Student: What surface does this nanobody cover on its target, an HNH nuclease domain-containing protein?

The target sequence is: MNNRKKRDNKLYSVTRKQAYERDNGQCVICGYRAEQCHHIVFRSQGGLSDLRNLACLCMQCHNQAHGVFAKEIRKHLLEEIEKRTDEYEKMQN

The starting nanobody is: QLQLVESGGGLVQAGGSMRLSCAASRNITNAEVGWHRQAPGKQRELVAKIFGPFEYYADSVKGRFTISRDNTKNTVYLQMNSLKVEDTAVYYCAATEYGTFREYWGQGTQVTVSS

Here is the predicted structure of the unmutated complex.
Amino acid sequence: MNNRKKRDNKLYSVTRKQAYERDNGQCVICGYRAEQCHHIVFRSQGGLSDLRNLACLCMQCHNQAHGVFAKEIRKHLLEEIEKRTDEYEKMQN
Amino acid sequence: QLQLVESGGGLVQAGGSMRLSCAASRNITNAEVGWHRQAPGKQRELVAKIFGPFEYYADSVKGRFTISRDNTKNTVYLQMNSLKVEDTAVYYCAATEYGTFREYWGQGTQVTVSS
Repeated sequence: MNNRKKRDNKLYSVTRKQAYERDNGQCVICGYRAEQCHHIVFRSQGGLSDLRNLACLCMQCHNQAHGVFAKEIRKHLLEEIEKRTDEYEKMQN
Repeated sequence: QLQLVESGGGLVQAGGSMRLSCAASRNITNAEVGWHRQAPGKQRELVAKIFGPFEYYADSVKGRFTISRDNTKNTVYLQMNSLKVEDTAVYYCAATEYGTFREYWGQGTQVTVSS
């Protein structure tokens, strides 16, 4: 097993939980119940499981993130997650 | 059932402007809504889509067409400027319902651009 993969899996086990906590179990785009933790830069594109690369999404918004809106959704999520994670990390300290 | 009714089509001279409306029978705030068009003898093509704050435009209409939504009226608009004869088509509104993923279509409205 690849050591980079092992390290990212261990990271994800922590950051997935933090993403749900940061996002109150709600979809970052529409506010409805989150159904998954989405990698903003896809894992297939080299995206890692850093908290700032994760966003909670419902199924519908996740599907849209892979459709014609993919570029715009990525831009939106990066901006929004930066703000949310800054606030979340202040509260953790 | 979600019903969609298009309006605003008609005859316009090239270079002119026209606004299409798509009125929905119930709340479409969380729906993906789009405009498609079909010219005589051609396949239906996507023109523009709106989903939340996100907008998409076909290359052929970028800079000339603007999609917008008024959620208080359950209505989506297509503002068409700098119209060309090539824009002549039946324009259809389509929406994908949240949760069910069902797609609903209007009956269409004719837009005819004359030179």

Tutor: It covers helices and loops bearing hydrophobic Val68, Phe69 and Ile73, polar Gln60 and Gln64, and aromatic Tyr32. Numbering is sequential along each chain, with no antibody scheme. Every structure and binding outcome here is computed, not measured.

Student: In the first trial, do leucine in place of the binder's Phe51, arginine in place of Tyr98 and histidine in place of Gly99 reduce binding?

Tutor: Yes, they reduce predicted binding. In CDR2, Phe51 lies against target Cys61, Gln64 and Phe69. In CDR3, Tyr98 meets target Tyr32, Cys58 and Gln60, and Gly99's backbone hydrogen-bonds to that glutamine. The variant cannot be placed reliably, so the cause is unclear.

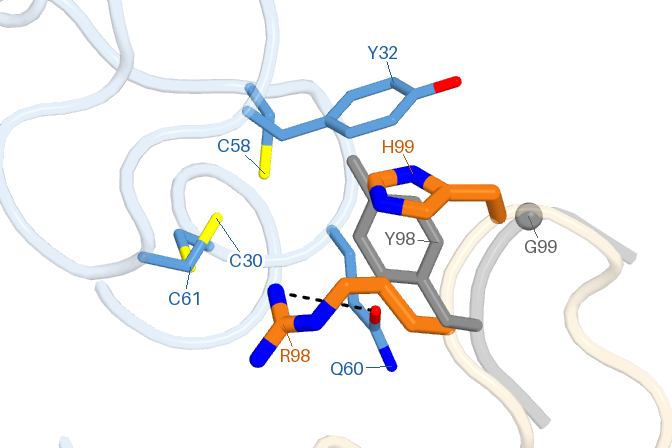
Arginine in place of Tyr98 and histidine in place of Gly99 near target Tyr32 and Gln60, with old side chains gray, new ones orange and target residues blue. Here and below, any dashes link polar atoms that lie close in one sampled model; the discussion ignores those that don't recur across predictions.

Student: Should I expect arginine in place of Tyr98, alone, to leave binding intact or change it?

Tutor: Expect it roughly intact. Arginine gives up target Tyr32 and Cys58 but hydrogen-bonds to Gln60. Binder Asn30 and Gly99 lose their original hydrogen bonds, while Asn30's backbone finds target Gln60. Gains may offset losses, and the working design stays unchanged.

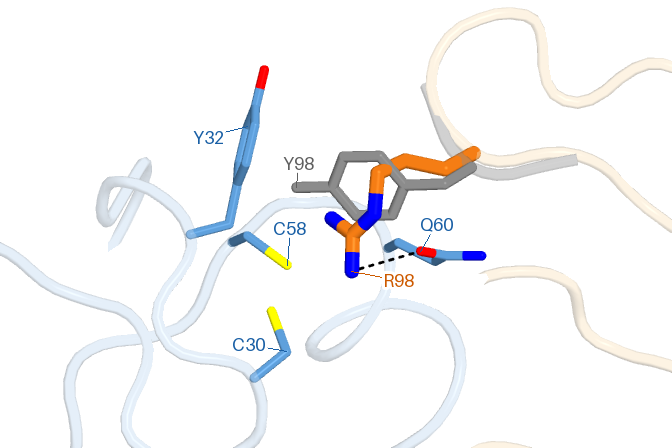
Arginine in place of Tyr98, near target Tyr32, Cys58 and Gln60.

Student: Would methionine in place of Lys49, serine in place of Phe51 and valine in place of Tyr56 make the binder better?

Tutor: Probably not; it looks far worse. All the original CDR2 side chains rest on target Phe69. Removing rings may uncover that hydrophobic patch, though no dependable structure shows it.

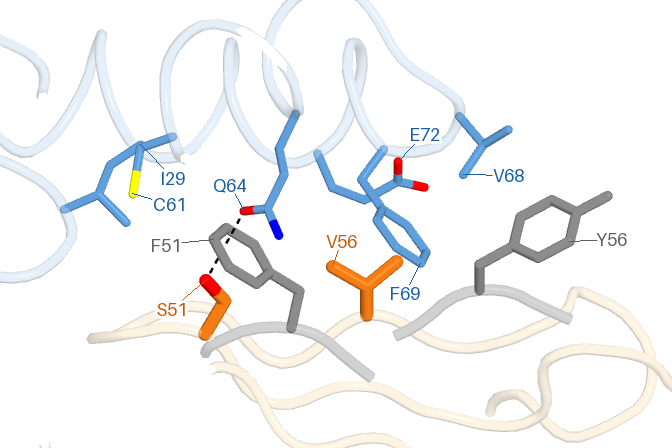
Serine in place of Phe51 and valine in place of Tyr56, near target Gln64, Val68 and Phe69.

Student: Does glutamate in place of Lys49 improve complementarity?

Tutor: No, predicted binding worsens greatly. Lysine lies against target Phe69, and its long, positively charged side chain suits an aromatic ring. Shorter, negative glutamate plausibly does not, although its placement is uncertain.

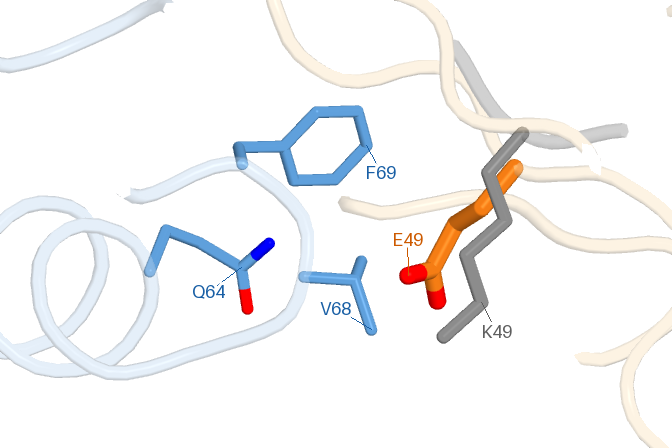
Glutamate in place of Lys49, near target Gln64, Val68 and Phe69.

Student: With phenylalanine in place of Tyr56, arginine in place of Glu97 and phenylalanine in place of Tyr98, is binding better, or not?

Tutor: Not. It's predicted to be much worse. Tyr56, which covers target Val68 and Phe69, loses its hydroxyl, as does Tyr98. Glu97 in CDR3, which grazes target Gln60, gives way to the opposite charge. Without a trustworthy pose, I cannot separate these effects.

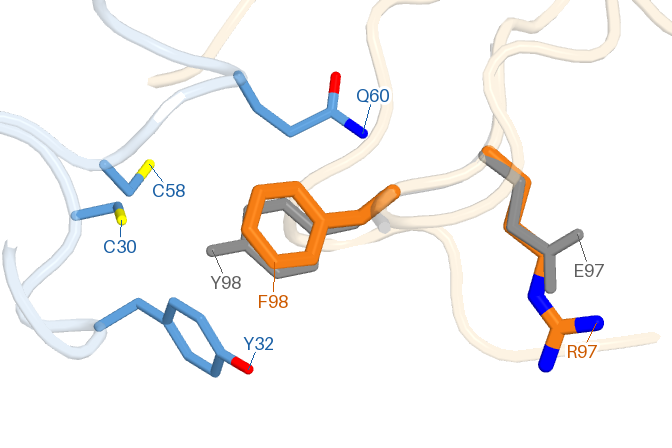
Phenylalanine in place of Tyr98 and arginine in place of Glu97, near target Tyr32 and Gln60.

Student: Do leucine in place of Asn30 and arginine in place of Tyr56 reduce binding?

Tutor: Yes, sharply, in the prediction. Leucine's side chain cannot reproduce the hydrogen bond from Asn30, in CDR1, to target Tyr32. Arginine puts charge where a ring covers target Val68 and Phe69. Either could hurt, but the new contacts are unknown.

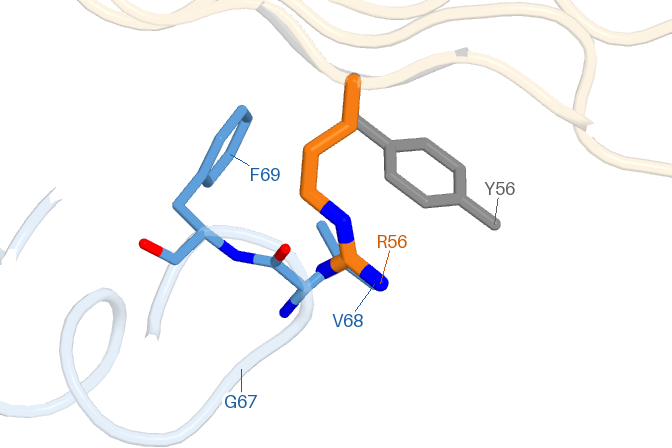
Arginine in place of Tyr56, overlaid on the earlier design's pose near target Val68 and Phe69.

Student: Should I expect aspartate in place of Glu97 to leave binding intact, or change it?

Tutor: Expect a change, much for the worse. Aspartate keeps the charge and is just one carbon shorter, yet no convincing pose emerges. Glutamate's faint touch on target Gln60 doesn't explain that.

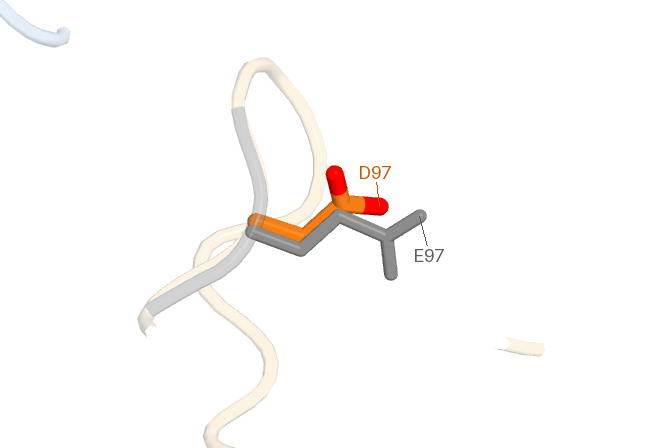
Aspartate in place of Glu97, with no target residue close enough to draw.

Student: Would phenylalanine in place of the binder's Glu32 make it better?

Tutor: Probably not; it looks far worse. This CDR1 glutamate only brushes target Gln64 and Phe69. A bulky ring may not fit there, though the variant's arrangement is unresolved.

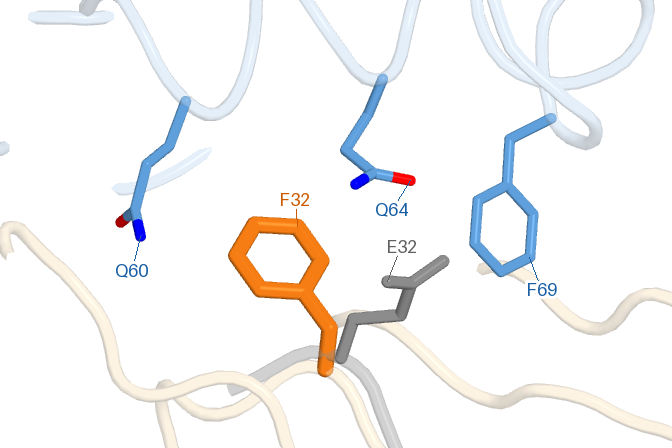
Phenylalanine in place of Glu32, near target Gln60, Gln64 and Phe69.

Student: Does glutamine in place of Tyr98 improve complementarity?

Tutor: No, computed binding worsens. Glutamine keeps only the packing against target Gln60, and binder Asn30 and Gly99 lose their hydrogen bonds. Unlike arginine, it brings no new bonds, which may explain the difference.

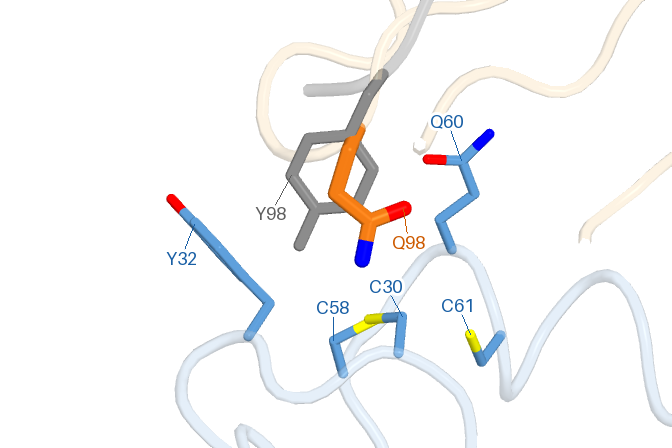
Glutamine in place of Tyr98, near target Tyr32, Cys58 and Gln60.

Student: Is binding better with tyrosine in place of Phe51, or not?

Tutor: Better, yes, as modelled. The ring keeps target Cys61, Gln64 and Phe69 and now reaches Gln60, while binder Asn30 settles against target Tyr32. The hydroxyl probably suits the polar rim of this patch. Tyr51 enters the working design.

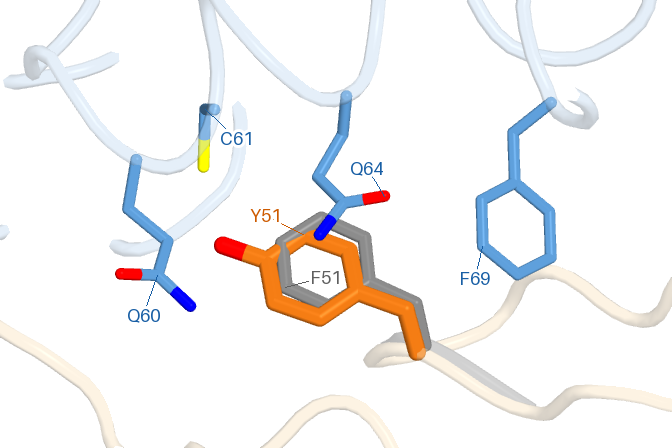
Tyrosine in place of Phe51, near target Gln60, Cys61, Gln64 and Phe69.

Student: Do leucine in place of Gly52 and arginine in place of Tyr98 reduce binding?

Tutor: Yes, predicted binding drops. Gly52 in CDR2 has no lasting target contact, while leucine skims target Ile29, Cys30 and Cys61. Arginine again trades broad packing for a hydrogen bond to target Gln60. Since that is tolerated in the starting design, I suspect leucine, but it is not tested alone.

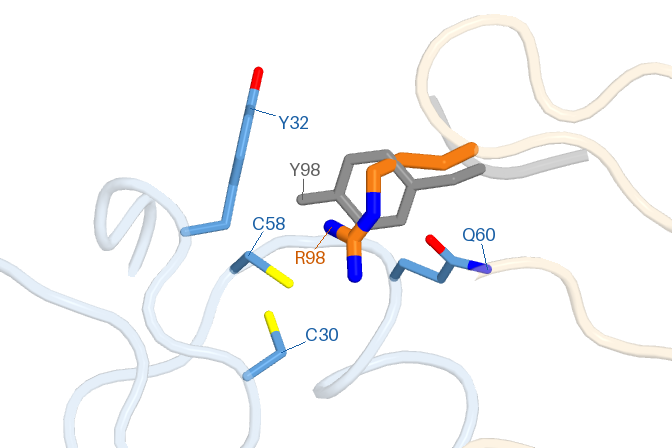
Arginine in place of Tyr98, near target Cys30, Tyr32 and Gln60.

Student: Should I expect asparagine in place of Tyr98 to leave binding intact, or change it?

Tutor: Expect a change for the worse. Asparagine retains target Gln60 but loses Tyr32 and Cys58, and binder Asn30 also lets go of target Tyr32. Like glutamine, it seems too small to span this surface.

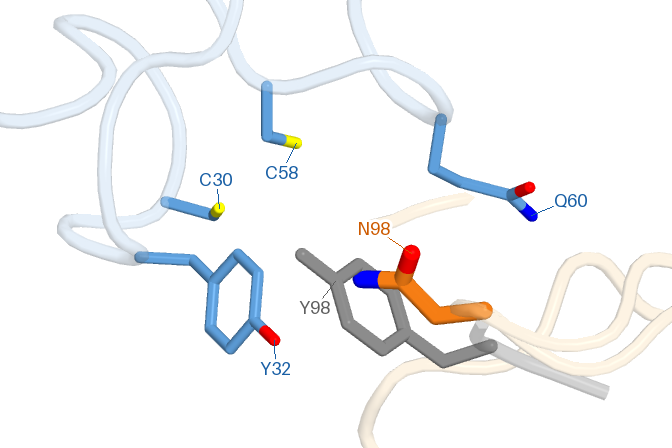
Asparagine in place of Tyr98, near target Tyr32, Cys58 and Gln60.

Student: Would asparagine in place of both Tyr51 and Tyr98 make the binder better?

Tutor: Probably not; it looks far worse, and has no reliable pose. The drop exceeds that with Asn98 alone, suggesting that a small amide cannot replace Tyr51's ring against target Gln60, Cys61, Gln64 and Phe69.

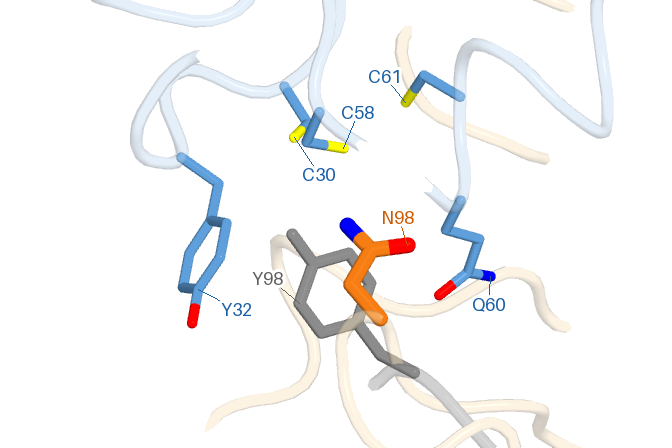
Asparagine in place of Tyr98, near target Tyr32, Gln60 and Cys61.

Student: Do valine in place of Ile50, threonine in place of Glu55 and arginine in place of Tyr98 improve complementarity?

Tutor: No, predicted binding is about unchanged. In CDR2, valine grazes target Phe69 as isoleucine does, and threonine turns a light touch on target Glu72 into a backbone hydrogen bond. Arginine loses target Cys58, keeps Tyr32 and bonds to Gln60, as does binder Asn30's backbone. None of these edits is carried forward.

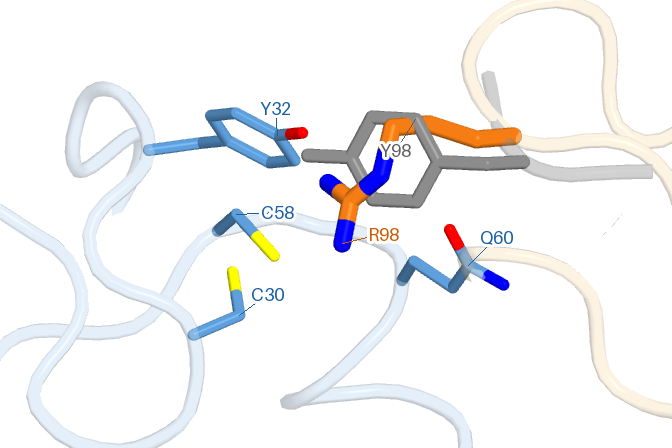
Arginine in place of Tyr98, near target Tyr32, Cys58 and Gln60.

Student: With aspartate in place of Glu32, threonine in place of Glu55 and phenylalanine in place of Tyr56, is binding better, or not?

Tutor: Better, yes, by prediction. In the working design, Glu32 now packs against and hydrogen-bonds to target Gln64, and aspartate does likewise. Phe56 still covers target Val68 and Phe69, though binder Asn30 loses its packing against target Tyr32. Thr55 gains the backbone bond to target Glu72 and removes a negative charge near it, which may help. No edit earns sole credit, and all three are kept.

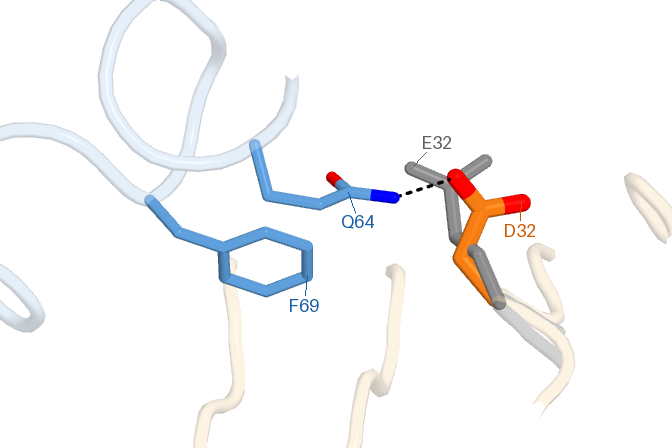
Aspartate in place of Glu32, near target Gln64 and Phe69.

Student: Do glycine in place of Ala31 and tyrosine in place of Phe56 reduce binding?

Tutor: No, they increase predicted binding. Position 31 in CDR1 makes no steady target contact either way, and the restored tyrosine covers the same target Val68 and Phe69. Binder Asn30 regains its packing against target Tyr32, perhaps because glycine lets the loop adjust, but either edit could be responsible. Both join the working design.

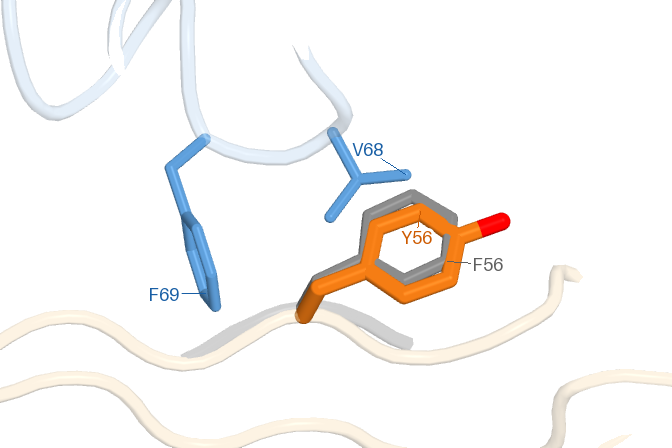
Tyrosine in place of Phe56, near target Val68 and Phe69.

Student: Should I expect serine in place of Thr55, phenylalanine in place of Tyr56 and alanine in place of Tyr98 to leave binding intact, or change it?

Tutor: Expect a change for the worse. Ser55 makes a backbone bond to target Glu72, which Thr55 now only brushes, and Phe56 keeps tyrosine's contacts. Alanine, however, loses target Tyr32 and Cys58 and hardly reaches Gln60, while binder Asn30 and Gly99 lose their hold. Ala98 is the likeliest cause, judging from the other small replacements there. The working design stands.

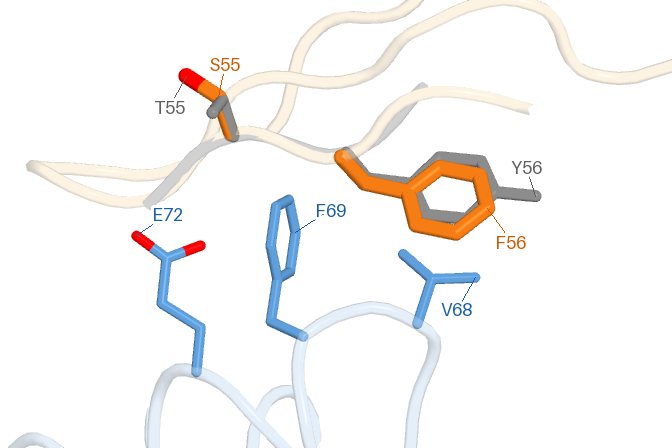
Phenylalanine in place of Tyr56 and serine in place of Thr55, near target Val68, Phe69 and Glu72.

Student: Which design is best overall?

Tutor: The one that differs from the start by Gly31, Asp32, Tyr51 and Thr55. Its predicted binding is far better, with moderate confidence in the modelled interface.

Its sequence is: QLQLVESGGGLVQAGGSMRLSCAASRNITNGDVGWHRQAPGKQRELVAKIYGPFTYYADSVKGRFTISRDNTKNTVYLQMNSLKVEDTAVYYCAATEYGTFREYWGQGTQVTVSS

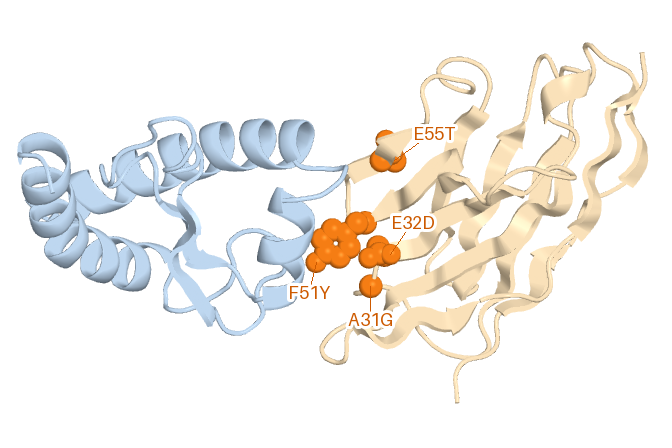
The whole final complex, with the target pale blue, the binder pale orange and side chains that differ from the start as orange spheres.

Student: So what does this target want from a binder?

Tutor: The predictions favor aromatic cover around target Phe69. Binder Tyr51 extends that cover to target Gln60, Tyr56 to Val68, and Phe54 to Glu72, Ile73 and His76, with binder Lys49 alongside. At binder position 98 they favor a large side chain, with tyrosine spanning target Tyr32, Cys58 and Gln60, and arginine doing about as well. Binder Phe101 covers target Met59 and Gln60, though neither it nor Phe54 is varied. Hydrogen bonds join binder Asn30 to target Tyr32, binder Asp32 to target Gln64, and binder Gly99's backbone to target Gln60.

On the binder, the predictions argue against losing the ring at 51, small side chains at 98, glutamate at 49 and a bulky ring at 32. They also disfavor shortening Glu97, so even a residue that hardly meets the target may not be free to change.